Fitting a nanobody to Immunity protein 27

How does a binder cover exposed aromatic rings, which suit greasy partners, while also satisfying the backbone and acidic groups beside them, which need hydrogen bonds? That is the problem posed by this site on Immunity protein 27 of a polymorphic toxin system from Sphingomonadales. All structures and binding effects described here are computed rather than measured.

The target sequence: MMDPLLPHEIELTGKWIALDGDVQGDAVCERIDYLTEILDVVQDHPQAGGWRRLFRDPADGRYWELTYPQAELHAGGPPALRWISDDEMKQEYGFSG

The starting nanobody: QVQLVESGGGLVQAGGSLRLSCAASGSVSSINIMGWYRQAPGKERELVAAILINASGTYYADSVKGRFTISRDNAKNTVYLQMNSLKPEDTAVYYCAAVVGAGSYLYWGQGTQVTVSS

In silico complex, binder last:
């Protein structure tokens, strides 16, 4: 079992790396895949659609956003998963918990 | 295991159009993003366009915005790249890519040649 989100974590940023002539995700990408399977999907971003997706951690109620901050470099880019504040969640998603 | 098969490449005059197809087979249920890259001789492979499979969203490189359109047919596990107003600088091998989950693993096709003559 990969690690759950820890209380001190605020951002996980994956990278795609060269491995034996292929491009593959690093360990952070693998962890993000695991986390997005166990976190509760809340909604997609109203403008960005599925390129920004809001999740809730059922263990402690924190909200997290899946994003692709390097999309222009890769196909959708490597993912990032970041904690999102109540103010930003309301501004971006119209959602206050 | 996922296999990707591209088709639709060829030779076309500048200003012309081509439509590329990429059919995915095998364990496709984990694929959430598909896209097209291209590689010209002596250059690194670059992203052209990407599309979400299980959500709404597309992405285009600035160099192709307004000229290329990516689309999907989920019933056929196929994505398409409609390339209009082609320019000689679009000449490249075009590769289909499929991304597992949020980004843990990528599958690549073998590529299809697009050649745009002036």
């Amino acid at each position: 079992m990969m690690d759950p989100l820890l209380p001190h974590e605020i951002e996980l940023t994956g990278k795609w790396i060269a491995l034996d002539g292929d491009v593959q995700g690093d360990a952070v990408c693998e962890r993000i895949d695991y986390l997005t399977e166990i976190l509760d999907v809340v909604q997609d971003h109203p403008q960005a659609g599925g390129w920004r997706r809001l999740f809730r951690d059922p263990a402690d109620g924190r909200y997290w956003e899946l994003t692709y901050p390097q999309a222009e470099l890769h196909a959708g880019g490597p993912p990032a998963l970041r904690w999102i504040s109540d103010d930003e969640m309301k501004q971006e998603y119209g959602f206050s918990g | 295991q996922v296999q990707l098969v591209e088709s639709g490449g060829g030779l076309v005059q500048a200003g012309g159009s081509l439509r590329l197809s990429c059919a995915a087979s095998g364990s496709v249920s984990s694929i959430n993003i598909m896209g097209w890259y291209r590689q010209a001789p002596g250059k690194e492979r670059e992203l052209v366009a990407a599309i979400l499979i299980n959500a709404s969203g597309t992405y285009y490189a600035d160099s192709v915005k307004g000229r290329f359109t990516i689309s999907r047919d989920n019933a056929k596990n196929t994505v398409y790249l409609q390339m209009n107003s082609l320019k000689p600088e679009d000449t490249a091998v075009y590769y289909c890519a499929a991304v597992v989950g949020a980004g843990s693993y990528l599958y690549w096709g073998q590529g299809t040649q697009v050649t745009v003559s002036s």

Numbering is sequential along each chain, with no antibody scheme. At the start, the binder's CDR2 lies against target G50 and W51, its CDR1 touches target W51 and Y68, and its CDR3 reaches target W16, Q24 and D33.

Does changing S to H at position 56, Y to R at position 59 and L to I at position 106 make the nanobody a tighter or a looser binder? Tighter, by prediction, and all three mutations are kept. In CDR2, Y59 rested on target A71, whereas R59 lies against target W51 and Y68 and hydrogen bonds to the Y68 backbone. Binder H56 preserves a backbone bond with target G50. In CDR3, I106 retains leucine's contacts and adds packing on target Q24. Arginine changes the contacts most, but the credit cannot be divided.

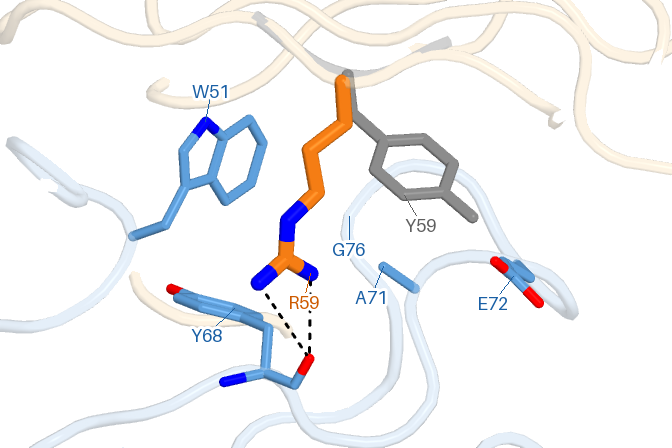
Y to R at position 59 near target W51, Y68 and A71, with the old side chain gray, the new one orange and target residues blue. These views use one predicted model apiece and draw its polar contacts as dashes; only those that persist from model to model count as bonds in the text.

Good or bad for binding: L to E at position 52, S to R at position 104 and I to L at position 106? Very bad, the prediction says, and no reliable pose emerges. Binder L52 had covered target G50 and W51, and binder S104 had hydrogen bonded to target D33. A charge may suit the first spot poorly, and arginine may be too large for the second despite the acids nearby.

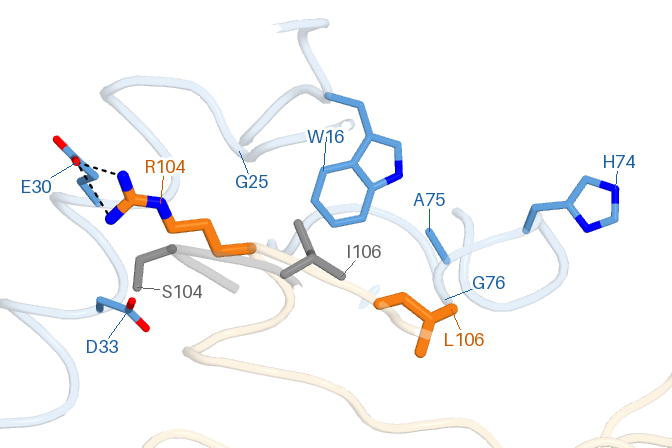
S to R at position 104 and I to L at position 106, with target W16, E30 and D33.

Suppose we change L to Y at position 52, R to Y at position 59 and I to R at position 106. Is binding predicted to drop? Yes, steeply. The replaced residues touched both the W51 and W16 regions of the target, but the new complex is too uncertain to show which loss matters.

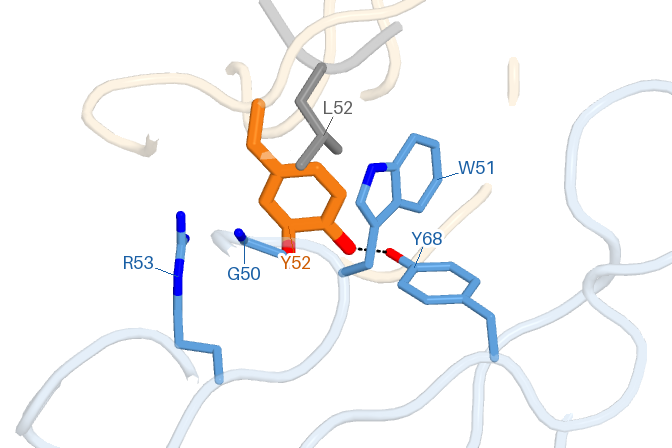
L to Y at position 52, with target G50, W51 and R53.

Which binds more strongly, the best design so far or one with only I to R at position 106? The best design so far is predicted to. Arginine still touches target W16 but loses the packing and backbone hydrogen bond with target Q24, and binder A102 lets go of target L66 and Y68. A compact hydrophobic side chain probably seats CDR3 better.

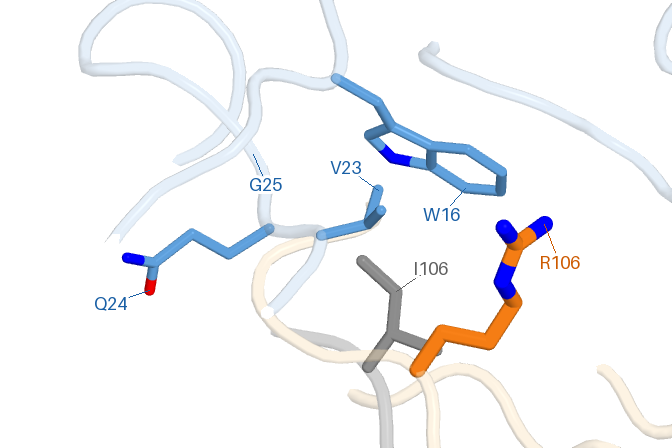
I to R at position 106, with target W16 and Q24.

Relative to the best design so far, does R to W at position 59 give a tighter or a looser binder? A looser one, as modelled. Tryptophan lies against target W51 and A71 but gives up target Y68, including the backbone hydrogen bond. Arginine's long, flexible reach to that backbone seems worth more than another ring.

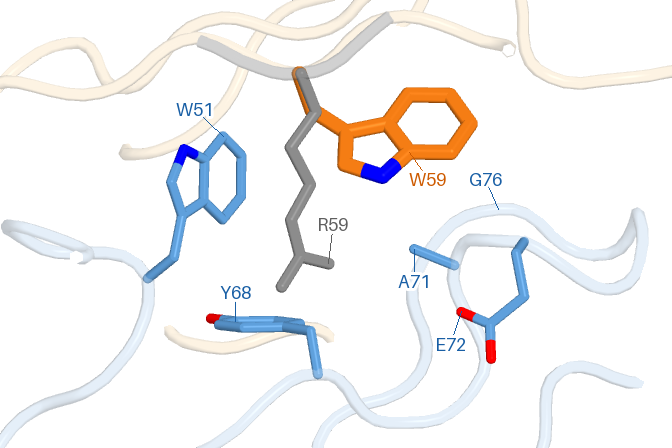
R to W at position 59, with target W51, Y68 and A71.

Is G to L at position 103 good or bad for binding? It is predicted to be very bad. This CDR3 glycine only grazes target W16, G25, C29 and P79, yet leucine finds no lasting contact and the nanobody shifts. Hydrogen bonds from binder A102 to target Y68 and from binder S104 to target D33 disappear. The loop likely needs glycine's small size or backbone freedom.

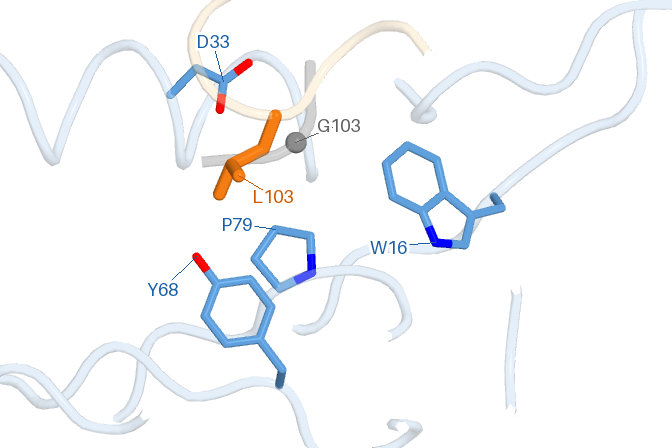
G to L at position 103, with target W16, D33 and P79.

Assume L to F at position 52, R to Y at position 59 and A to S at position 102. Is binding expected to fall? Yes, a long way, with no dependable pose. In CDR3, A102 had packed against target L66, where a polar serine may be unwelcome, but the CDR2 mutations beside target W51 could equally be responsible.

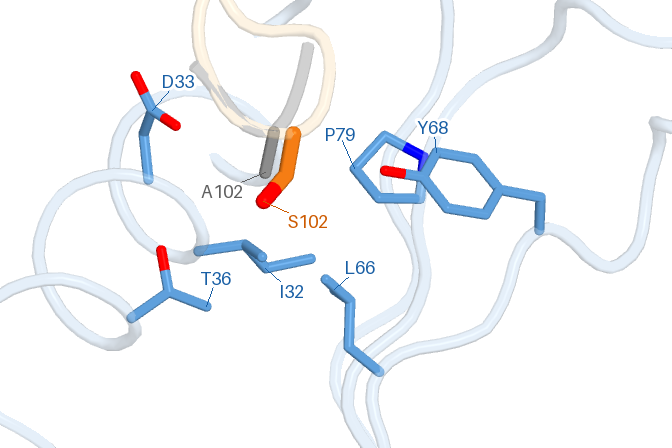
A to S at position 102, with target D33, L66 and Y68.

Rank L to R at position 52, G to W at position 57 and R to I at position 59, together, against the best design so far. Which is stronger? The best design so far, by a wide predicted margin. All three original residues border target W51. Added bulk may crowd that ring, and isoleucine's side chain cannot hydrogen bond to target Y68, though there is no trustworthy pose to confirm either idea.

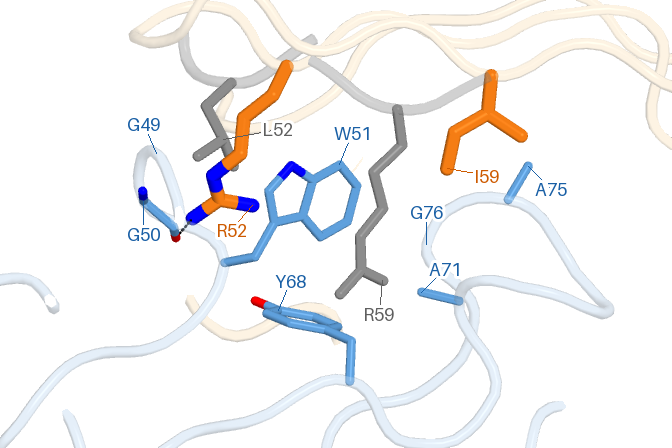
R to I at position 59 and L to R at position 52, with target G50, W51 and Y68.

Is binding tighter or looser with I to L at position 33, A to R at position 50 and I to L at position 106? Far looser, by prediction, and the nanobody cannot be placed with confidence. The leucines are chemically mild changes, so suspicion falls on arginine replacing the small binder A50 against target W51, but this design does not isolate it.

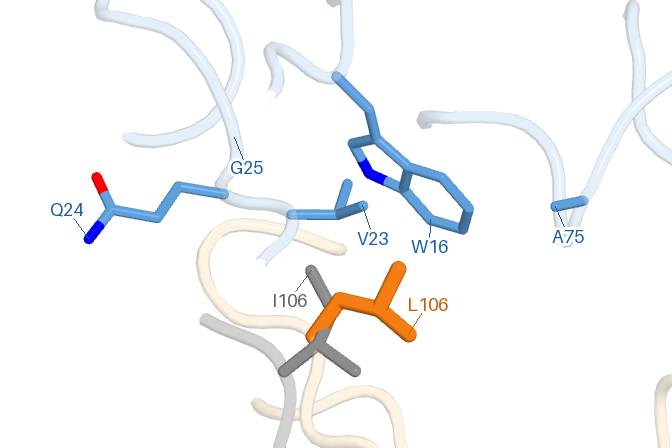
I to L at position 106, with target W16 and Q24.

Good or bad for binding: I to W at position 33? Good, as computed, and the mutation is carried forward. This CDR1 residue already touched target W51 and Y68, and tryptophan extends to target W16 and G77 as well. Its broad ring appears to bridge the aromatic patches, outweighing a lost hydrogen bond from the binder's T58 backbone to target W51.

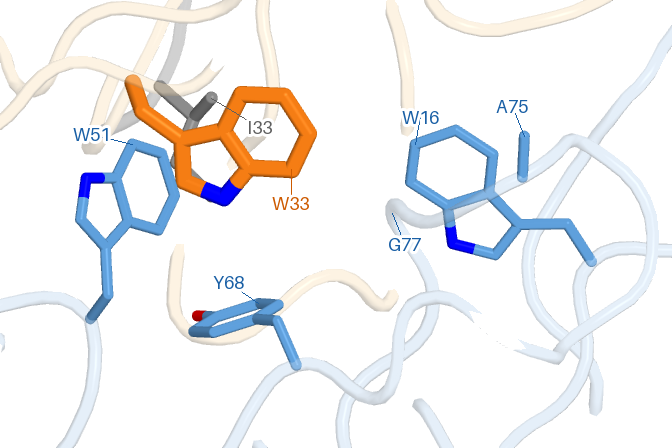
I to W at position 33, with target W16, W51, Y68 and G77.

Now suppose R to Y at position 59 is introduced alone. Is binding predicted to drop? Yes. Arginine had contacted target W51, Y68 and Q70 and bonded to the Y68 backbone, while tyrosine merely brushes W51. Binder W33 also loses target Y68, and framework residues Y37 and W108 lose contacts, suggesting that arginine helps seat the wider interface.

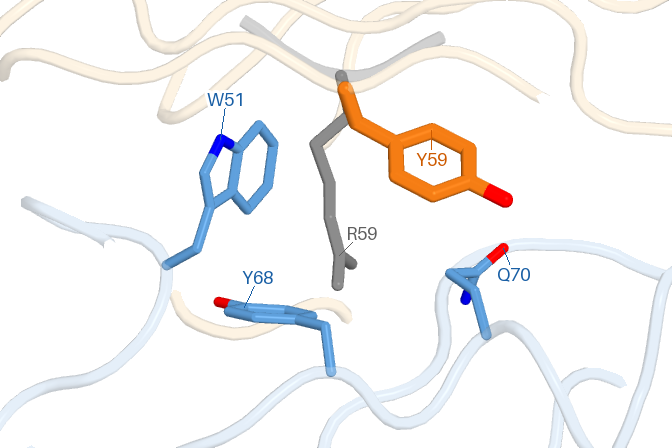
R to Y at position 59, with target W51, Y68 and Q70.

Which binds more strongly, the best design so far or one with I to R at position 51, R to Q at position 59 and G to W at position 103? Prediction heavily favors the best design so far and gives the variant no credible pose. The binder's G103 backbone had hydrogen bonded to target W16 and D33. Crowding there would fit the earlier leucine result, although the other mutations may contribute.

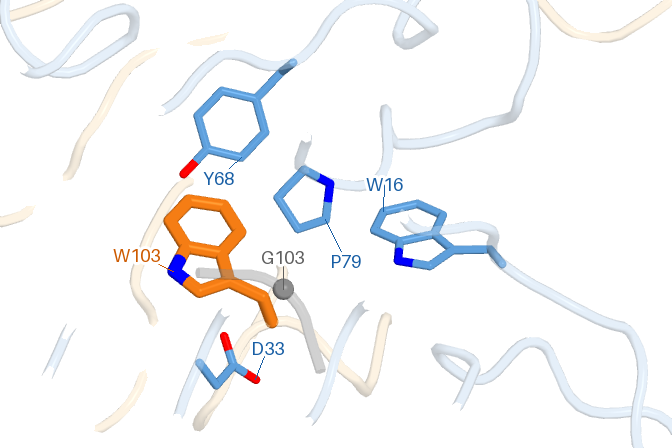
G to W at position 103, with target W16, D33 and P79.

Does W to Y at position 33 tighten or loosen binding? It loosens it in the model. Tyrosine still reaches target W16, W51 and Y68, and even hydrogen bonds to the target's G77 backbone. However, binder Y37 loses its bond to target G76, and binder W108 leaves target W16. The larger ring may support those surrounding contacts better.

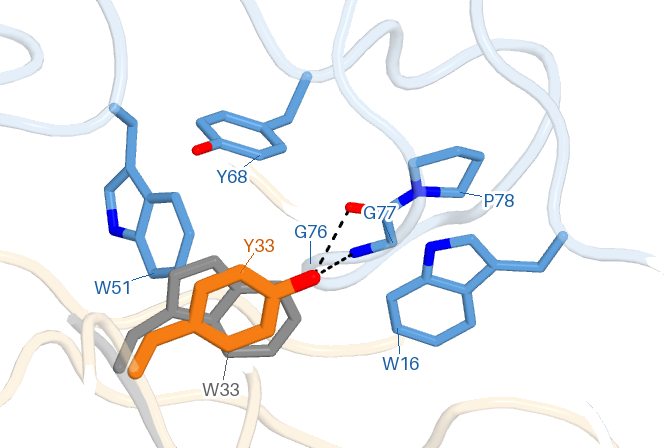
W to Y at position 33, with target W16, W51, Y68 and G77.

Are A to L at position 55, R to N at position 59 and G to S at position 101 together good or bad? Bad for predicted binding. Binder L55 gains packing on target G50 and R53, and binder S101 on target D33. But binder N59 turns to target L73 and A75, abandoning W51, Y68 and Q70. The new contacts apparently fail to repay arginine's loss.

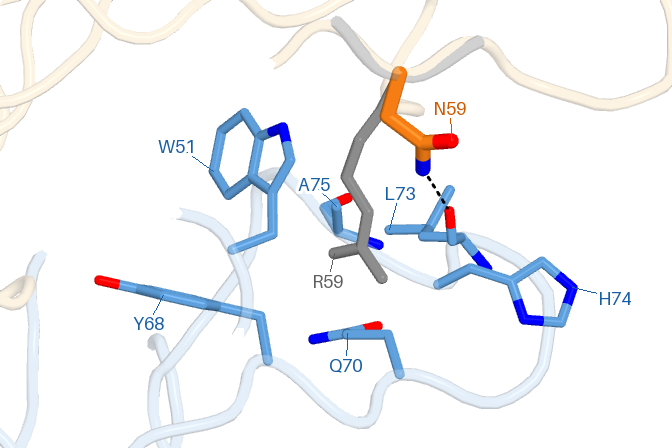
R to N at position 59, with target Y68, L73 and A75.

Assume I to F at position 51. Is binding predicted to fall? No, it is predicted to rise, and the mutation is kept. Either side chain at this CDR2 position hardly meets target W51. The binder's G57 backbone gains a hydrogen bond to that tryptophan, while binder R59 loses packing on target Y68. Phenylalanine may adjust the loop, but its own contacts do not explain the gain.

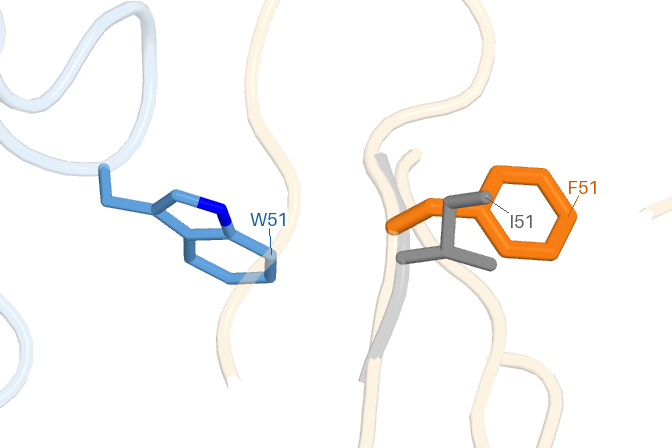
I to F at position 51, with target W51.

Rank T to F at position 58 against the best design so far. Which is stronger? Neither, as they look about equivalent in the prediction. Both side chains only skim target W51, and an added hydrogen bond from the binder's S104 backbone to target D33 brings no clear benefit. Threonine stays.

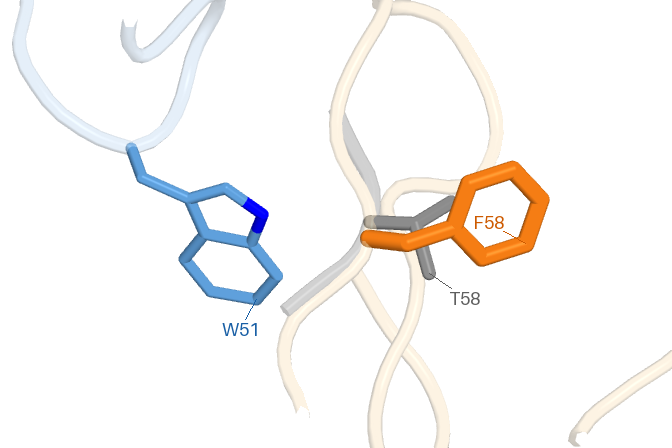
T to F at position 58, with target W51.

The best design overall carries W33, F51, H56, R59 and I106. It is predicted to bind far better than the start, with a confidently modelled interface.

Its sequence: QVQLVESGGGLVQAGGSLRLSCAASGSVSSINWMGWYRQAPGKERELVAAFLINAHGTRYADSVKGRFTISRDNAKNTVYLQMNSLKPEDTAVYYCAAVVGAGSYIYWGQGTQVTVSS

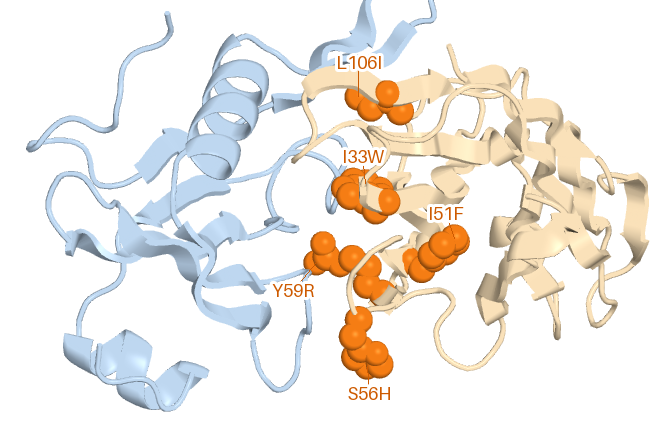
The whole final complex, with the target pale blue, the binder pale orange and side chains that differ from the start as orange spheres.

What, then, does this target want? The predictions favor tryptophan at binder position 33, spanning target W16, W51 and Y68, and arginine at position 59, lying on target W51 and bonding to the Y68 backbone. In CDR3 they favor glycine at position 103, within a stretch of small residues that hydrogen bond to target D33, and a hydrophobic isoleucine at position 106 against target W16 and Q24. Phenylalanine at binder position 51 helps, probably indirectly.

The predictions discourage bulk at binder position 103, arginine at position 106 and trading R59 for an aromatic ring. Binder A50 and L52 are sensibly left against target W51, though they were replaced only alongside other mutations. Throughout, a new contact counts for little when it costs the ones that seem to hold the loops in place.